The target is a DUF1330 domain-containing protein from Halomonadaceae.

Target sequence: MSHVYVVGQVTVNDPERWLDYVERIPETLASWGGEVIMRGQRASTLAGQPGHPNIVMLRFPDMHAVEQWYDSPEYQALIPLRDAAAQVDLAAYEG

Starting minibinder sequence: QFVYLSREEREREAERLLYEFLDLIESGDFTEEERERKAEFAIRAFERARETGDYSLFIELARALIEKLSQ

This is the structural model for those sequences.
């Protein structure tokens, strides 16, 4: 069974707001089967020009779950905090 | 063989970053109140990482804190 992965590439501008945002994310994911499966930092650039030093990866059961999560009132309410805290490129990938 | 940061290696990197940040705010031009607030945040974030095992988040935060001091 395949999954869908939501990958965030992140430059943190306000660490206190970013921590606040990150701490609120798990409760928005649970209803849709989403889970944070990885968080990391760029160790090396092997090719190209990556724009952000940090990565987070979420796993969902399918694209419907991703869309329901992203459009949920609970997550949408956090977007102002996210944008105040960081520059984020966020995209979904089918696995 | 792979060169990965194990959980223990991430903890050590997190500790290194914590102490680096604390040293920087001690030597910086901050009021005592500013220094206490910055230290308190960093220490709380590190303790959270120890409790949750999520040192990657702490490293992300700590690098941003240190980078912000150079602006």
């Amino acid at each position: 069974m395949s999954h869908v992965y939501v990958v965030g590439q992140v430059t943190v501008n306000d660490p206190e707001r970013w921590l606040d945002y990150v701490e609120r994310i798990p409760e928005t994911l649970a209803s849709w089967g989403g889970e944070v499966i990885m968080r990391g930092q760029r160790a090396s650039t092997l090719a190209g020009q990556p724009g952000h030093p940090n990565i987070v990866m979420l796993r969902f059961p399918d694209m419907h779950a991703v869309e329901q999560w992203y459009d949920s009132p609970e997550y949408q309410a956090l977007i102002p905090l996210r944008d105040a805290a960081a520059q984020v490129d966020l995209a979904a990938y089918e696995g | 063989q792979f060169v990965y940061l194990s959980r223990e290696e991430r903890e050590r990197e997190a500790e290194r970053l914590l102490y680096e940040f604390l040293d920087l705010i001690e030597s910086g031009d901050f009021t005592e109140e500013e220094r206490e607030r910055k230290a308190e945040f960093a220490i709380r974030a590190f303790e959270r990482a120890r409790e949750t095992g999520d040192y990657s988040l702490f490293i992300e935060l700590a690098r941003a804190l240190i980078e912000k001091l150079s602006q």

All structures and binding outcomes here are computed predictions, and none has been measured.

Round 1 applies Arg48Glu/Glu60Pro to the starting design, the first template, and the resulting sequence is predicted to bind far more loosely. In the template, Arg48 on helix 2 lies against target Leu19 and forms a salt bridge with target Glu23. Glu60 on helix 3 hydrogen-bonds to target Trp18 and pairs with target Arg39. The variant cannot be placed reliably on the target. Charge repulsion at 48 and a helix-distorting proline at 60 are both plausible causes, which this round cannot separate.

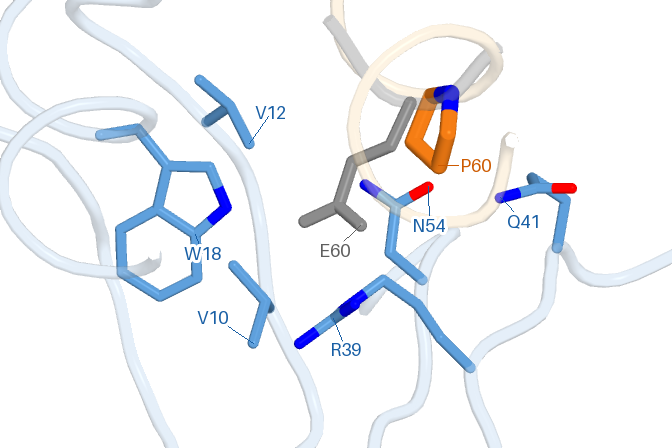
Glu60Pro laid onto the template's pose near target Val12, Trp18, Arg39 and Asn54, with the old side chain gray, the new one orange and target residues blue. These views use one predicted model apiece and draw its polar contacts as dashes; the text goes by what most predictions agree on, which may be fewer bonds.

In round 2, Phe41Trp would seem to leave predicted affinity much lower. Binder Phe41, on helix 2, rests on Pro15, Glu16 and Leu19 of a target helix, and with tryptophan no convincing complex emerges. Both side chains are aromatic, so the likely trouble is that the larger ring system does not fit.

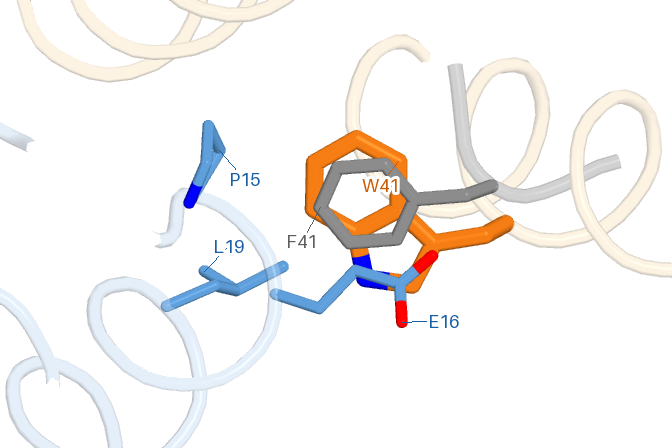
Phe41Trp beside target Pro15, Glu16 and Leu19.

Round 3, Leu57Met/Leu61Lys, is computed to be strongly affinity-reducing. These helix 3 leucines supply nonpolar contact, Leu57 with target Val22 and Arg39, and Leu61 with target Pro15, Trp18 and Leu19. The variant has no dependable docking. Burying a lysine charge in that hydrophobic patch is the more obvious suspect, though the methionine may contribute.

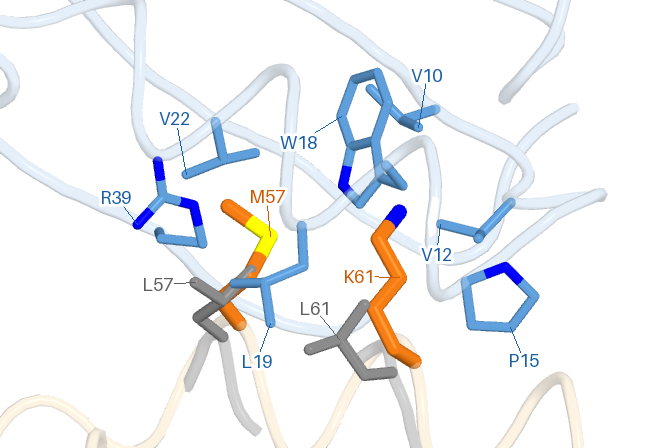
Leu57Met/Leu61Lys laid onto the template's pose, with target Pro15, Trp18, Leu19, Val22 and Arg39.

Following Ser56Tyr in round 4, the binder is expected to bind much less tightly. Its Ser56, early in helix 3, sits close against a target strand, hydrogen-bonding to the backbone of Arg39 and making a backbone hydrogen bond with Gln41. With tyrosine the binder's position becomes uncertain, perhaps because a rigid ring cannot be accommodated where the chains approach so closely.

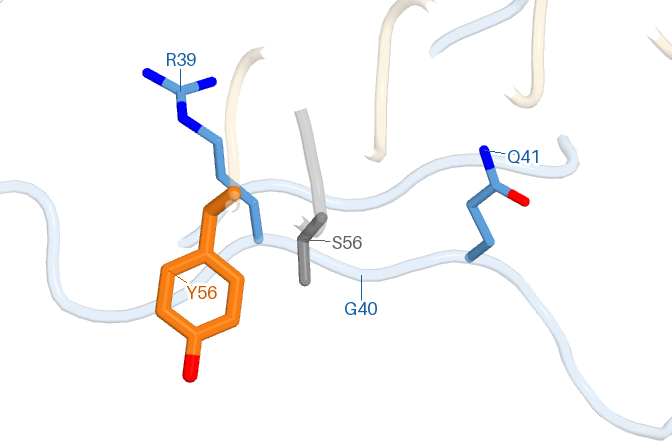
Ser56Tyr next to target Arg39, Gly40 and Gln41.

Round 5 puts Ile59His in the binder, which leaves modelled binding about as it is. Ile59 on helix 3 leans on target Gln41, whereas histidine only grazes it. Elsewhere, binder Lys68 gains contact with target Pro15, and binder Arg37 loses its salt bridge to target Glu16. Close packing at 59 appears dispensable, but the swap brings no gain and is not kept.

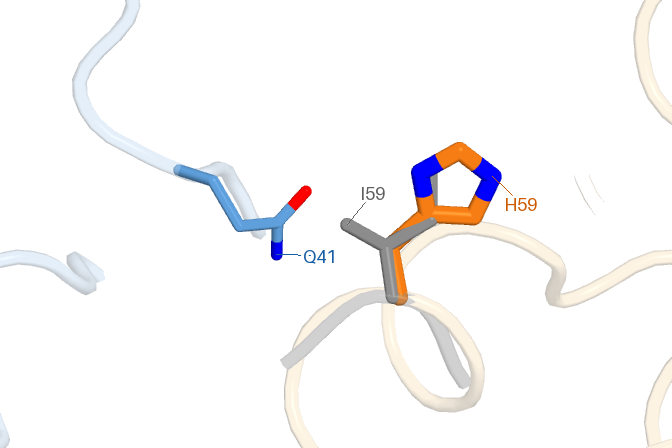
Ile59His alongside target Gln41.

Relative to the template, Arg10Gln in round 6 makes for a far poorer predicted binder. Arg10 reaches from helix 1 to hydrogen-bond with target Gln41, and the variant finds no well-defined placement. Glutamine can also form hydrogen bonds, so arginine's reach or charge may be what matters, although this contact hardly explains so large a drop.

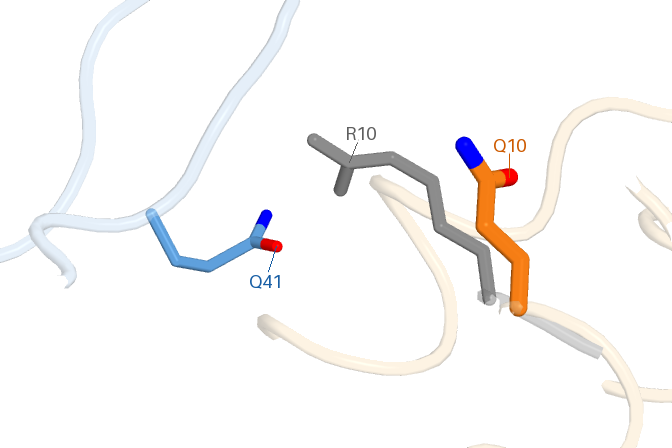
Arg10Gln shown with target Gln41.

The round 7 sequence, containing Leu57Trp/Ala64Met, is predicted to hold the target far more loosely. On the template's helix 3, Leu57 fits against target Val22 and Arg39, and Ala64 against target Val12. Both swaps add bulk to the contact face, and no trustworthy arrangement of the complex results. Crowding is a reasonable inference, but it cannot be assigned to either site.

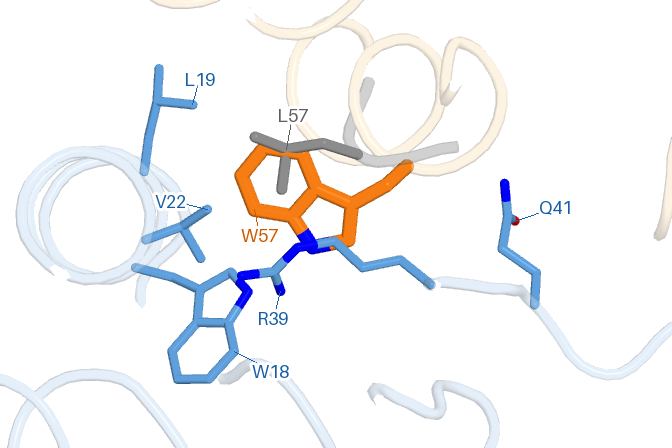
Leu57Trp among target Trp18, Leu19, Val22, Arg39 and Gln41.

Round 8 tries Arg48Asn, which appears to leave computed affinity far lower. The template's arginine extends across target Leu19 to pair with Glu23, while the asparagine variant has no settled binding mode. Asparagine is neutral, so repulsion is not needed for a loss here. A short polar side chain probably fails to cover this part of the target helix.

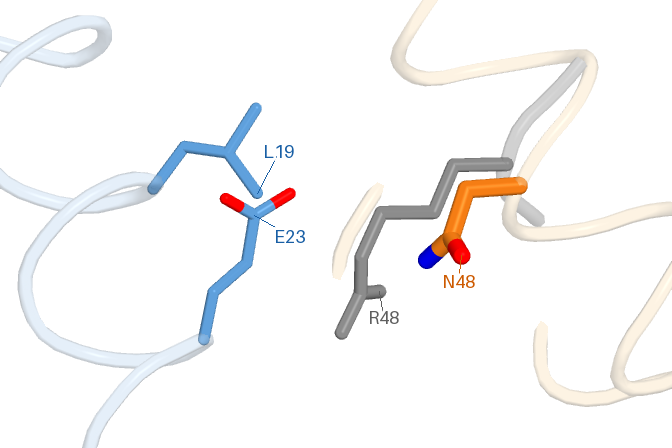
Arg48Asn facing target Leu19 and Glu23.

Phe2Asn/Arg63Gln, in round 9, is predicted to be affinity-enhancing. Binder position 2 lies in a loop and has no lasting contact with the target as either residue. On helix 3, Arg63 brushes target Gln41, and Gln63 lightly touches both Gln41 and Asn54. The salt bridge from binder Arg37 to target Glu16 is lost. These contacts do not explain the gain, and neither swap can be credited alone. Both are carried forward in the new template.

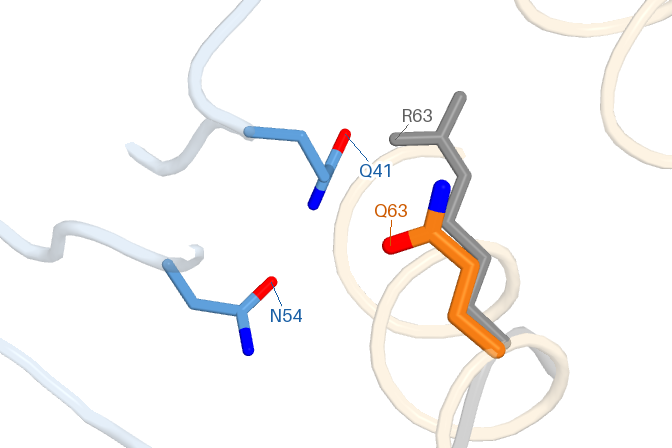
Arg63Gln near target Gln41 and Asn54.

After Arg44Lys in round 10, the binder is expected to bind less tightly than this template. Neither residue at this helix 2 position makes steady contact with the target, and binder Arg37 regains its salt bridge to target Glu16. The contacts offer no reason for the decline, though they suggest that the Arg37 bridge is a poor guide to the outcome. Arg44 stays.

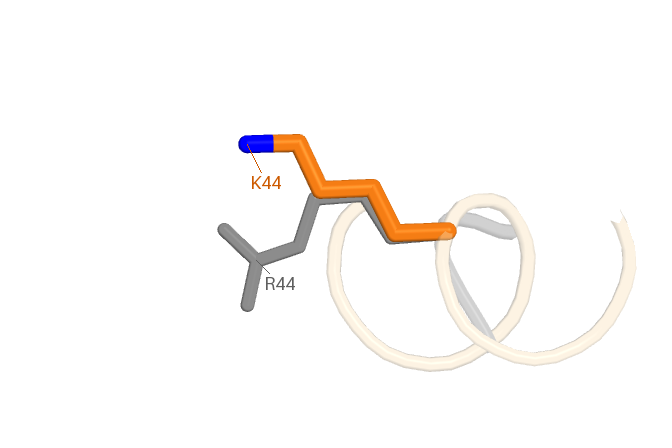
Arg44Lys, with no target residue close enough to be drawn.

In round 11, Ser56His/Leu65Glu greatly weakens modelled binding. The template's Ser56 is hydrogen-bonded to the target strand at Arg39 and Gln41, and Leu65, farther along helix 3, covers target Pro15. The variant's orientation on the target is unresolved. A ring may crowd the strand, as suspected for tyrosine, and a carboxylate is a poor partner for nonpolar proline, so either swap could be responsible.

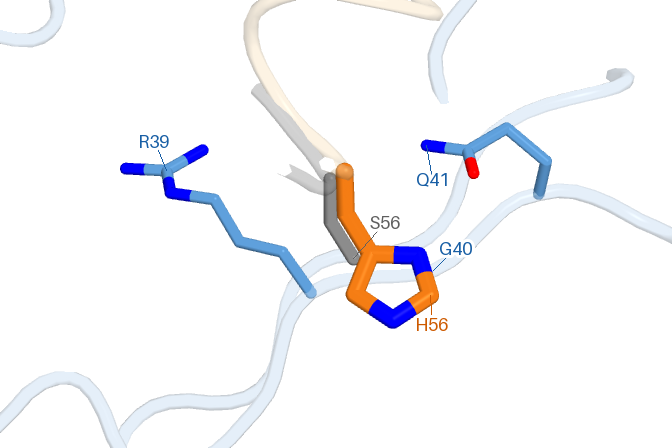
Ser56His beside target Arg39, Gly40 and Gln41.

Round 12 takes Arg48Glu by itself, and it makes the design a much poorer predicted binder than the template. The complex can no longer be modelled with confidence. In place of arginine's contact with target Leu19 and salt bridge to Glu23, a shorter, negative side chain would face that target glutamate. This swap is thus damaging even without the proline that accompanies it in round 1.

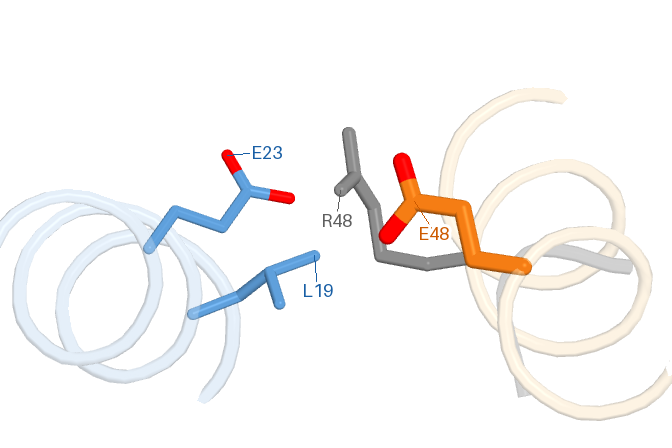
Arg48Glu opposite target Leu19 and Glu23.

With Arg48Tyr, the round 13 sequence is predicted to bind more tightly. Tyrosine still lies against target Leu19 and Glu23, but gives up the salt bridge. Binder Glu60 meanwhile loses contact with target Val12 and picks up the salt bridge to target Arg39 also seen in the starting design. Taken with the asparagine and glutamate results, this suggests that position 48 needs reach and packing surface more than positive charge. Tyr48 joins the template.

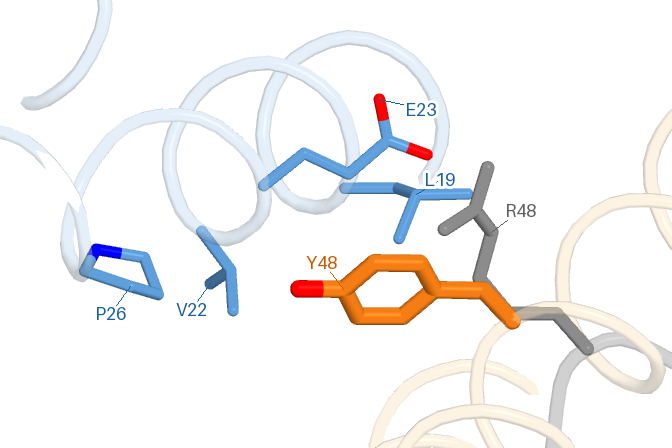
Arg48Tyr with target Leu19, Val22, Glu23 and Pro26.

It would seem that Leu61Thr, in round 14, leaves predicted affinity far lower. Binder Leu61 nestles among target Pro15, Trp18 and Leu19, and the threonine variant yields no credible bound structure. Threonine is smaller, more polar and less suited to a helix, so it probably leaves this hydrophobic patch poorly filled. Here the loss can be traced to position 61 alone.

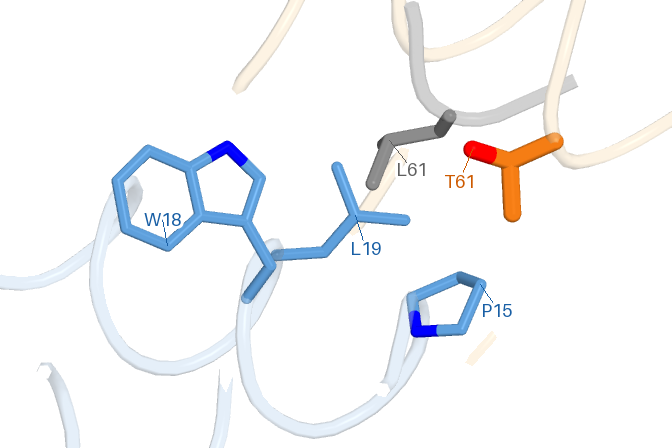
Leu61Thr against target Pro15, Trp18 and Leu19.

Round 15, Ser56Met/Leu61Ile, is computed to be roughly affinity-neutral. Met56 trades serine's hydrogen bonds for packing along target Arg39, Gly40 and Gln41, while Ile61 keeps leucine's contacts with target Pro15, Trp18 and Leu19. Binder Gln63 gains a hydrogen bond to target Gln41 as Ile59 loses its contact there, and binder Ala64 now meets target Pro15. Flexible methionine may lie along the strand where a ring cannot, and isoleucine preserves nonpolar bulk, though the swaps could also offset each other. The template is unchanged.

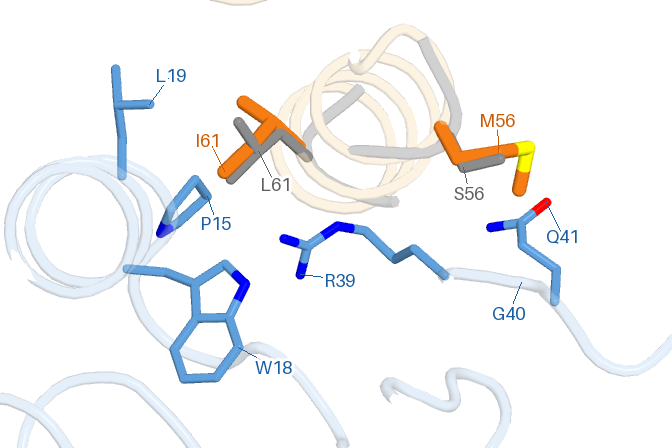
Ser56Met/Leu61Ile with target Pro15, Trp18, Leu19, Arg39, Gly40 and Gln41.

Following Tyr48His/Asp54Gly in round 16, the binder is expected to bind far less tightly. In the template, Tyr48 covers target Leu19 and Glu23, and Asp54, in the loop before helix 3, forms a salt bridge with target Arg39. The variant lacks a reliable placement. Histidine offers less packing surface, and glycine removes the charge and may loosen the loop, but their shares in the loss are unknown.

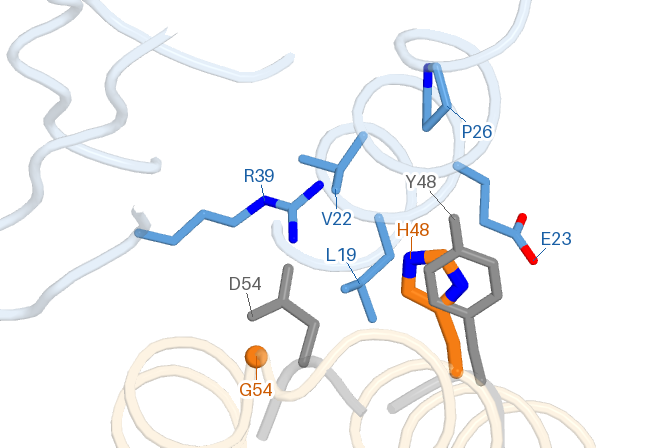
Tyr48His/Asp54Gly near target Leu19, Val22, Glu23, Pro26 and Arg39.

Round 17 introduces Phe41Gln/Glu60Met, which sharply weakens predicted binding. Binder Phe41 rests on target Pro15, Glu16 and Leu19, while Glu60 bonds with target Trp18 and Arg39 and lies against Asn54. No clear docking remains after the swaps. One puts a polar group at a largely nonpolar contact and the other removes a carboxylate from its polar partners, so either mismatch might account for the result.

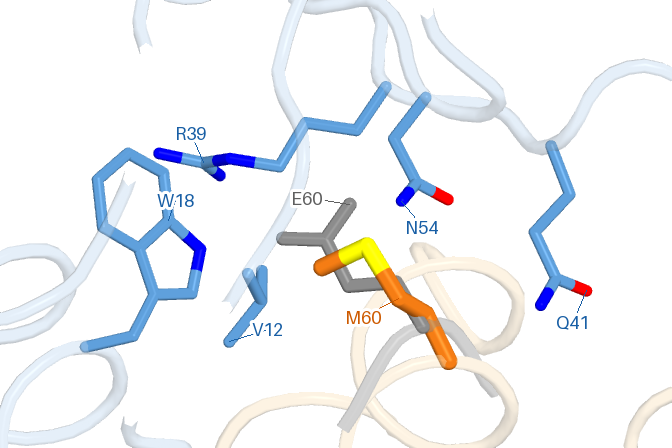
Glu60Met amid target Val12, Trp18, Arg39, Gln41 and Asn54.

The best design overall is the round 13 template, which carries Phe2Asn/Arg48Tyr/Arg63Gln and is predicted to bind far better than the starting design.

Final sequence: QNVYLSREEREREAERLLYEFLDLIESGDFTEEERERKAEFAIRAFEYARETGDYSLFIELAQALIEKLSQ

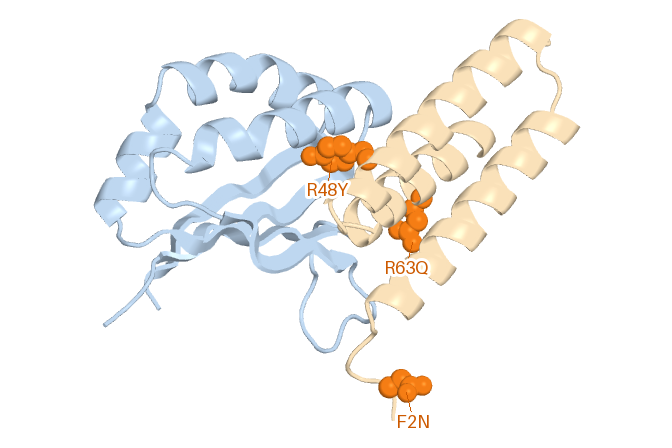
The whole final complex, with the target pale blue, the binder pale orange and the side chains that differ from the start as orange spheres.

The final interface is modelled with confidence, and the predictions favor a binder that covers the target helix from Pro15 to Glu23 with well-fitted, mostly nonpolar side chains. That means phenylalanine at binder position 41, leucine or possibly isoleucine at 61, and a large residue at 48, where tyrosine does better than arginine. Binder Leu57, Ala64 and Leu65 extend this surface over target Val22, Val12 and Pro15, though they are only tested in paired swaps. Arginine is preferred to lysine at 44, and in the final model it touches target Leu19 and forms salt bridges with Asp20 and Glu23.

Along the target strand at Arg39 to Gln41, the predictions favor keeping the binder's polar partners: acidic Asp54 and Glu60 for target Arg39, Arg10 despite its lack of a steady contact in the final model, and a small serine at 56, where methionine is tolerated together with Ile61. The evidence for the acids comes from paired swaps, as does the benefit of Asn2 with Gln63, while position 59 accepts histidine. The clearest things to avoid are tryptophan at 41, short polar or acidic residues at 48, a bulky ring at 56 and a small polar residue at 61. With less certainty, the predictions also disfavor charges at 61 or 65 and added bulk at 57 and 64.